# A nanobody against a tetratricopeptide repeat protein

The target is a tetratricopeptide repeat-containing protein from Archangiaceae, possibly just one domain of it: MRGRQRRTLDDLLREADLRENDGIFLRATALWKWALWLEPKRTELHERLASTYERMDLRIEAREHLRKAASHYTILGDVDRLVRTMERLQVLSPGK

The starting binder is a nanobody: EVQLVESGGGLVQAGGSLRLSCVASGIDIKDDFMAWYRQPPGNERDWVATILNENTYYADSVKGRFTVSRDNAKNTLYLQMNSLEPEDTATYYCWDVDTDIWGQGTLVTVSS

A model of the two together, with the target as the first chain:
Amino acid sequence: MRGRQRRTLDDLLREADLRENDGIFLRATALWKWALWLEPKRTELHERLASTYERMDLRIEAREHLRKAASHYTILGDVDRLVRTMERLQVLSPGK
Amino acid sequence: EVQLVESGGGLVQAGGSLRLSCVASGIDIKDDFMAWYRQPPGNERDWVATILNENTYYADSVKGRFTVSRDNAKNTLYLQMNSLEPEDTATYYCWDVDTDIWGQGTLVTVSS
């Protein structure tokens, strides 16, 4: 209770970064998802998940997280992040 | 099956107006995350506008001149384009971001 959630989240984020840098992508995504479960409003974690899924060549999974991020940035009115996220989504869309 | 069909493009003089329509079939676009993109001749596809529920956002180059709207009863997304400039010449695409469906595009040509 005394900050268990805060300390646990910081540990998850730090380890997720380490696993991603080491190329252990499945574990990195699991840790990002666990962090999202603790703090669902941390929209940037969807972007991190999308980047990791892209490195794994898992385009469907990457796109799903980018769509969630873009939807949230629209609601927040964060136009700069919305535009960047929309461009990433458009690049992942099957040929147009 | 599921498709988006744009219409309303054409040749217009600078300063003129056009209204683009994007009619959806096979899906209900009510409250969907939708966008308009455009591709100028020989260039990459550029973001024009986004709509989610009542939230709308526009590229700086079109802000104040273009308006995105949706008529849920007609299952149709619109782009009202006013004060058109030659730089607005492009193929305009409707995109349902939630379903990842693109329309075929409609060509808008703005002459001097």
């Amino acid at each position: 209770m005394r900050g268990r959630q805060r300390r646990t989240l910081d540990d998850l984020l730090r380890e997720a970064d380490l696993r991603e840098n080491d190329g252990i992508f499945l574990r990195a995504t699991a840790l990002w998802k666990w962090a999202l479960w603790l703090e669902p409003k941390r929209t940037e974690l969807h972007e991190r998940l999308a980047s990791t899924y892209e490195r794994m060549d898992l385009r469907i999974e990457a796109r799903e997280h980018l769509r969630k991020a873009a939807s949230h940035y629209t609601i927040l009115g964060d136009v700069d992040r919305l535009v960047r996220t929309m461009e990433r989504l458009q690049v992942l869309s099957p040929g147009k | 099956e599921v498709q988006l069909v744009e219409s309303g493009g054409g040749l217009v003089q600078a300063g003129g107006s056009l209204r683009l329509s994007c009619v959806a079939s096979g899906i209900d676009i009510k409250d969907d995350f939708m966008a308009w993109y455009r591709q100028p001749p020989g260039n990459e596809r550029d973001w024009v506008a986004t709509i989610l529920n009542e939230n709308t956002y526009y590229a700086d180059s079109v802000k104040g001149r273009f308006t995105v709207s949706r008529d849920n009863a007609k299952n149709t997304l619109y782009l009202q384009m006013n004060s058109l400039e030659p730089e607005d010449t492009a193929t305009y695409y409707c995109w349902d971001v939630d379903t990842d469906i693109w329309g075929q595009g409609t060509l808008v040509t703005v002459s001097s």

The site is a mostly helical stretch of the target, running from R63 to the chain's end at K96. A70, S71, T74, V79, L82, V83, M86 and L89 form an uncharged surface, with R63, R67, Q90 and S93 offering polar partners. Residues are numbered sequentially along each chain, without an antibody numbering scheme.

All structures and outcomes here are computed predictions, and none has been measured. Each variant is compared with the current lead, initially the starting binder.

## Y57→R + W95→L + D100→Y

The binder's Y57 lies against target T74, G77, V79 and L82 and hydrogen-bonds to the T74 backbone. W95 covers target M86, L89 and Q90, while D100 makes a salt bridge with target R63 and a hydrogen bond with S93.

This variant is predicted to underperform the current lead. It has no reliable modelled pose, and the loss cannot be assigned to any one change.

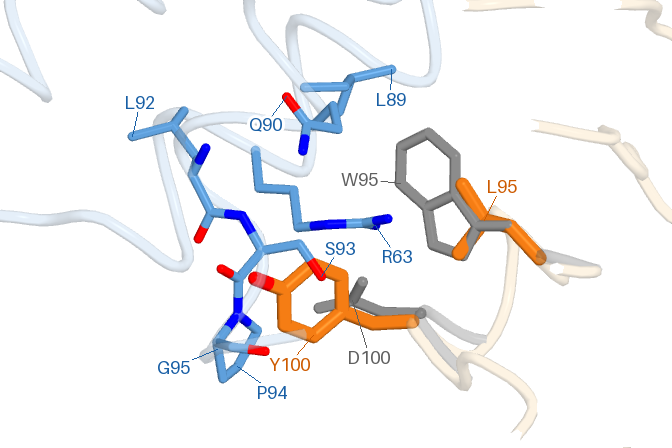
D100→Y and W95→L laid onto the lead's pose near target R63, L89, Q90 and S93, with old side chains gray, new ones orange and target residues blue. Dashes in these pictures mark polar contacts in a single prediction; the description keeps to bonds found in a majority of the models.

## L52→F + N55→H + D100→N

In CDR2, L52 rests on target S71 and T74, and N55 grazes T74 and I75. D100 pairs with target R63.

Predicted binding strength shrinks sharply, and the model cannot place the binder with confidence. Asparagine keeps aspartate's shape without its charge, so a lost salt bridge is plausible, but the larger CDR2 rings could also be responsible.

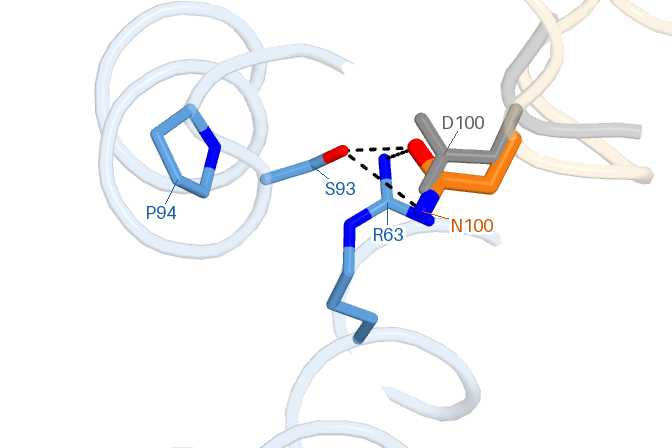
D100→N beside target R63, S93 and P94.

## E54→S

The binder's E54 sits in CDR2 and makes no lasting contact with the target.

With serine in place, predicted binding stays about level. S54 does not engage the target either, which suggests that the charge here matters little. The lead keeps E54.

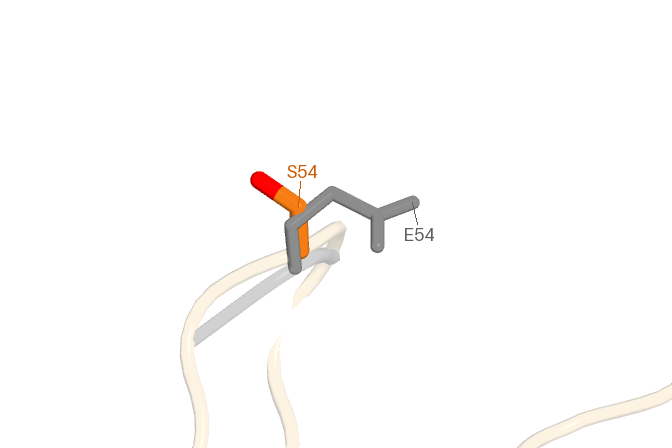
E54→S, with no target residue near enough to draw.

## F33→Y

F33, in the binder's CDR1, sits against target A70, S71 and M86.

The tyrosine variant is expected to bind less well than the current lead, and its pose is uncertain. The only addition is a hydroxyl, so I suspect this spot lacks either the room or a hydrogen-bond partner for it.

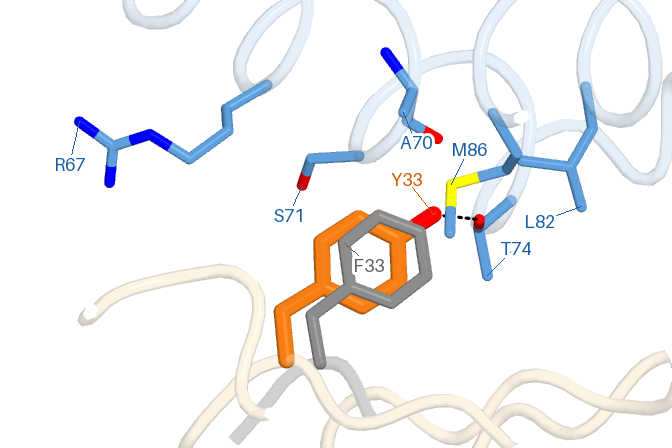
F33→Y among target A70, S71, T74 and M86.

## D100→P

This change to CDR3 removes the carboxylate that engages target R63 and S93.

Computed binding weakens, with no dependable pose to inspect. Proline cannot form a salt bridge and also constrains the backbone. The result suggests that aspartate is useful here, though it does not separate charge from loop shape.

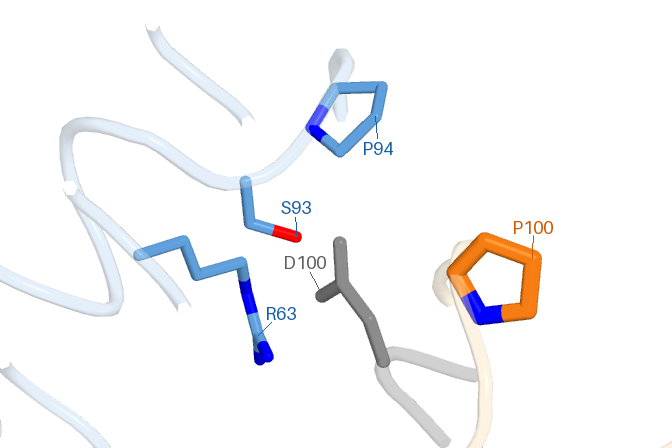
D100→P laid onto the lead's pose near target R63, S93 and P94.

## V97→F

The binder's V97 hydrogen-bonds to target R63 through its own backbone.

With phenylalanine in place, predicted binding falls steeply and no convincing pose emerges. Phenylalanine has the same backbone atoms to offer, so the likely trouble is a bulky ring that pushes CDR3 out of position.

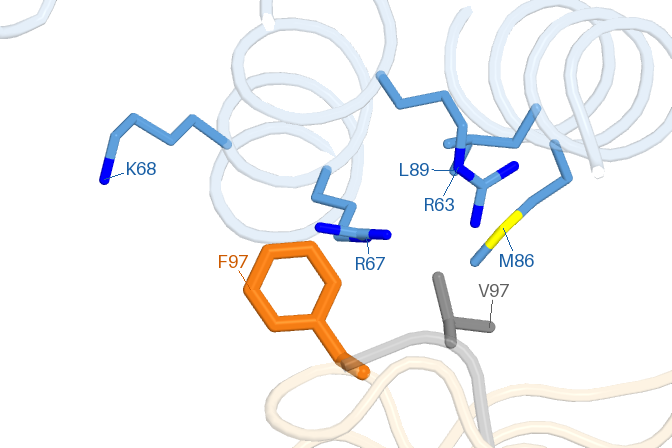
V97→F near target R63, R67, M86 and L89.

## W95→R

W95 lays its indole across target M86, L89 and Q90.

The arginine variant is predicted to fall far short of the current lead, and its placement is unresolved. Arginine trades a broad ring for a flexible, charged chain, probably a poor cover for methionine and leucine. Nearby target R63 may also repel it.

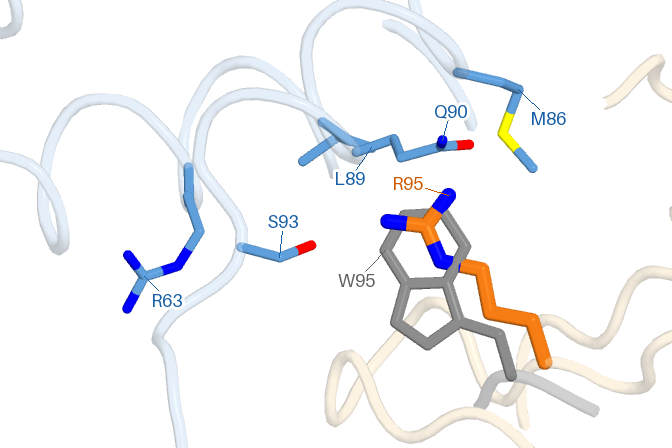
W95→R near target R63, M86, L89 and Q90.

## F33→Y + A35→S + L52→W

The binder's F33 contacts target A70, S71 and M86, A35 only brushes M86, and L52 meets S71 and T74.

Modelled binding shrinks greatly, without a trustworthy pose. F33→Y is already unfavorable alone, and the larger drop here suggests a further cost from the other changes. Tryptophan may crowd the target helix, but its effect cannot be separated from the serine's.

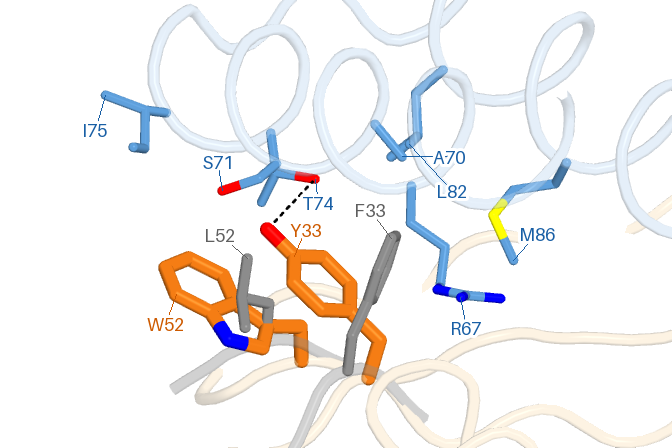
F33→Y and L52→W near target A70, S71, T74 and I75.

## F33→V + T50→A + D100→V

Here the changes reach F33's contact with target A70, S71 and M86, T50's with L82, and D100's with R63 and S93.

Predicted binding falls a long way, and the model settles on no clear arrangement. Smaller side chains at 33 and 50 could leave gaps, while valine at 100 cannot pair with arginine. Any of these might contribute.

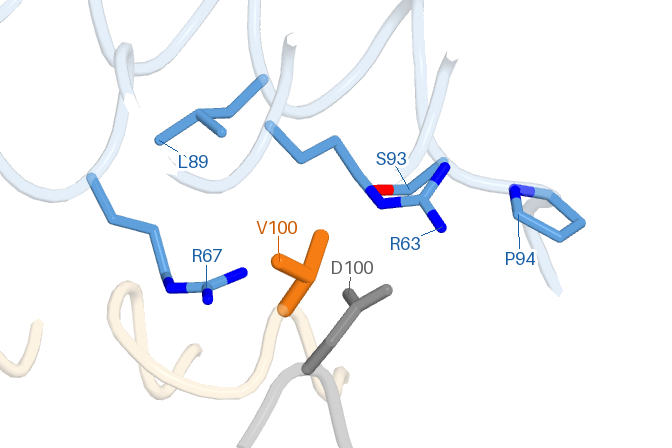
D100→V near target R63, R67 and S93.

## L52→M + Y57→K + D100→Y

The binder's L52 and Y57 flank target T74, with Y57 also reaching G77, V79 and L82. D100 holds target R63 and S93.

This combination is expected to bind far more weakly than the current lead. No credible pose shows why, though lysine brings charge to a largely nonpolar patch and tyrosine gives up the salt bridge.

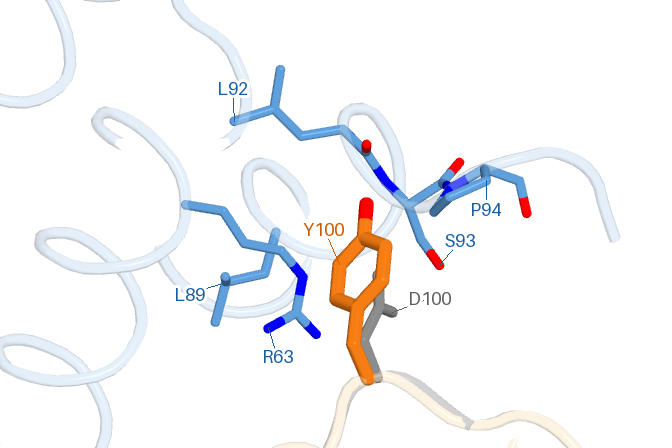
D100→Y laid onto the lead's pose near target R63, L89 and S93.

## F33→M + V97→E + D100→Q

F33 leans on target A70, S71 and M86, while the V97 backbone and D100 side chain both bind target R63.

Computed binding drops heavily, leaving the pose in doubt. In effect, an acid moves from position 100 to 97. In this combination, simply keeping a negative charge near the target's arginines does not seem to be enough.

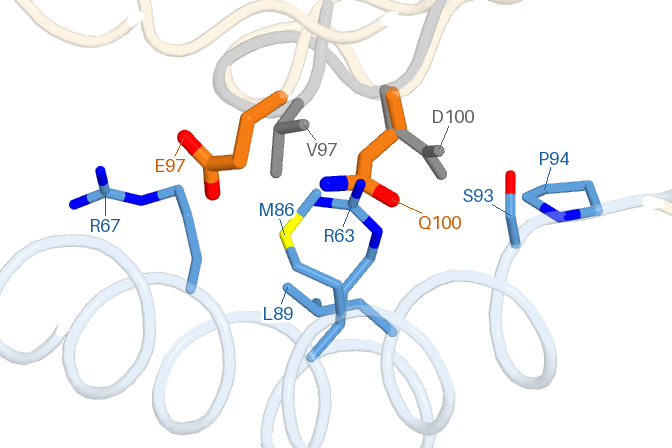
D100→Q and V97→E near target R63, R67, L89 and S93.

## F33→L + N53→R + T56→I

F33 touches target A70, S71 and M86, whereas N53 and T56 in CDR2 have no consistent target contacts.

With these changes in place, predicted binding rises, and the variant becomes the current lead. L33 sits against target A70 and T74, while R53 and I56 still make no stable contact. Elsewhere, V97 picks up target M86 and Y57 loses L82.

Leucine may let the binder settle more comfortably against the helix. However, R53 and I56 could act indirectly by shaping CDR2, so the credit belongs to the set.

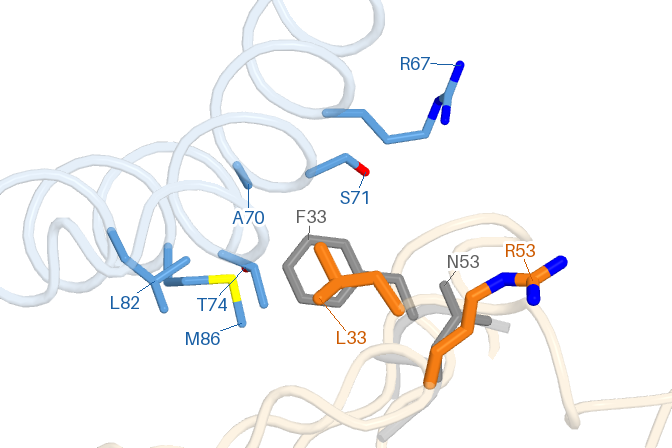
F33→L and N53→R, shown with target A70, S71, T74 and M86.

## Y57→V

In the new lead, Y57 hydrogen-bonds to the backbone of target T74 and lies against T74, G77 and V79.

The valine variant is predicted to outperform that lead and takes its place. V57 gives up the hydrogen bond and target G77, keeps T74 and V79, and reaches L82. In the framework, Y37 gains a hydrogen bond to the target M86 backbone, and W47 adds contacts with L82 and M86. Meanwhile T50 loses target L82, and V97 loses M86.

A compact, branched side chain probably suits this nonpolar patch and lets the framework sit closer, outweighing the lost hydrogen bond.

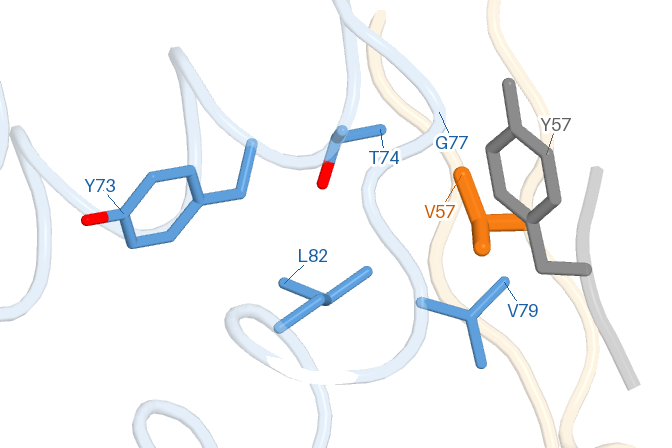
Y57→V near target T74, G77, V79 and L82.

## T50→S + V97→K + D100→E

The binder's T50 now rests on target T74. V97 touches target R67 and L89 and keeps its backbone bond to R63, while D100 still engages R63 and S93.

Predicted binding strength shrinks markedly, and no firm pose is found. Lysine beside two target arginines is an obvious suspect. Still, glutamate's extra length or serine's missing methyl could also matter.

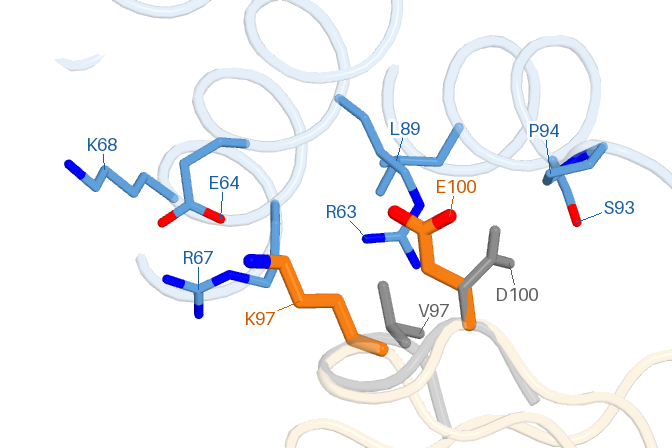
V97→K and D100→E laid onto the lead's pose near target R63, R67, L89 and S93.

## I51→S

I51, in the binder's CDR2, makes only glancing contact with target T74.

With serine in place, modelled binding is about unchanged. S51 has no persistent target contact, and neighboring T50 regains target L82. Position 51 appears to contribute little directly to the interface, and the lead keeps its isoleucine.

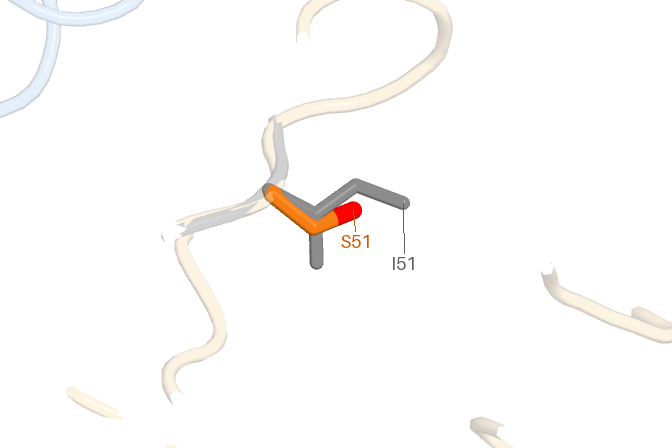
I51→S, with no target residue within drawing range.

## L33→D + T50→R + N55→M

In the lead, L33 contacts target A70 and S71, T50 contacts T74, and N55 lies against T74 and I75.

This variant is predicted to underperform the current lead by a wide margin, and it cannot be positioned reliably. Burying aspartate and arginine against an uncharged surface is probably costly, though none of these changes is tested alone.

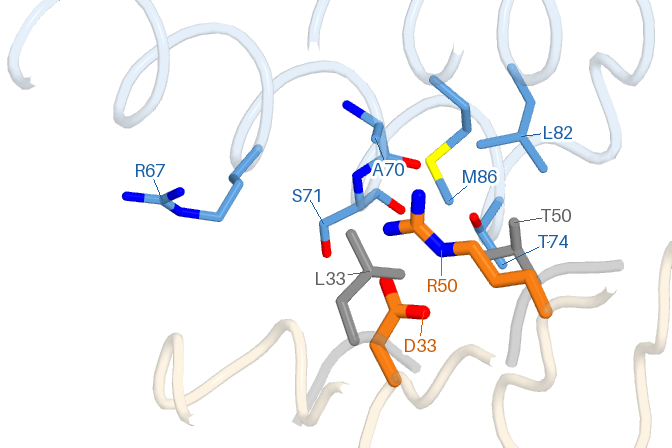
T50→R and L33→D near target A70, S71, T74 and L82.

## What this target wants from a binder

The best design carries F33→L + N53→R + T56→I + Y57→V. It has a confidently modelled interface and is predicted to bind far better than the starting nanobody.

Its sequence is: EVQLVESGGGLVQAGGSLRLSCVASGIDIKDDLMAWYRQPPGNERDWVATILRENIVYADSVKGRFTVSRDNAKNTLYLQMNSLEPEDTATYYCWDVDTDIWGQGTLVTVSS

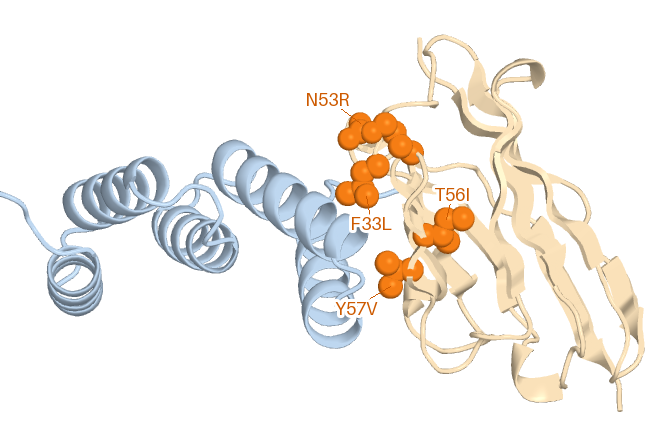
The whole final complex, with the target pale blue, the binder pale orange and side chains that differ from the start as orange spheres.

The predictions favor modest, uncharged side chains over the target surface from A70 to L82. Valine at binder position 57 has the clearest support, and leucine at 33 is favored together with R53 and I56. T50, L52 and N55 complete the contact around target S71, T74 and I75.

Around target M86 and Q90, the favored design keeps large aromatics. W95 covers M86, L89 and Q90, supported by framework Y37, W47 and W102. At the polar edge it keeps acids, with D98 paired to target R67 and D100 to R63 and S93. The small V97 holds its backbone against target R63. Of these, only positions 95, 97 and 100 are probed by changes, so the case for the others rests on modelled contacts.

The single changes argue against tyrosine at 33, arginine at 95, phenylalanine at 97 and proline at 100. Less directly, the combinations argue against new charges at 33, 50, 57 or 97 and larger rings at 52, and every variant that replaces D100 is predicted to bind more weakly. Binder positions 51 and 54 each accept serine with little predicted effect.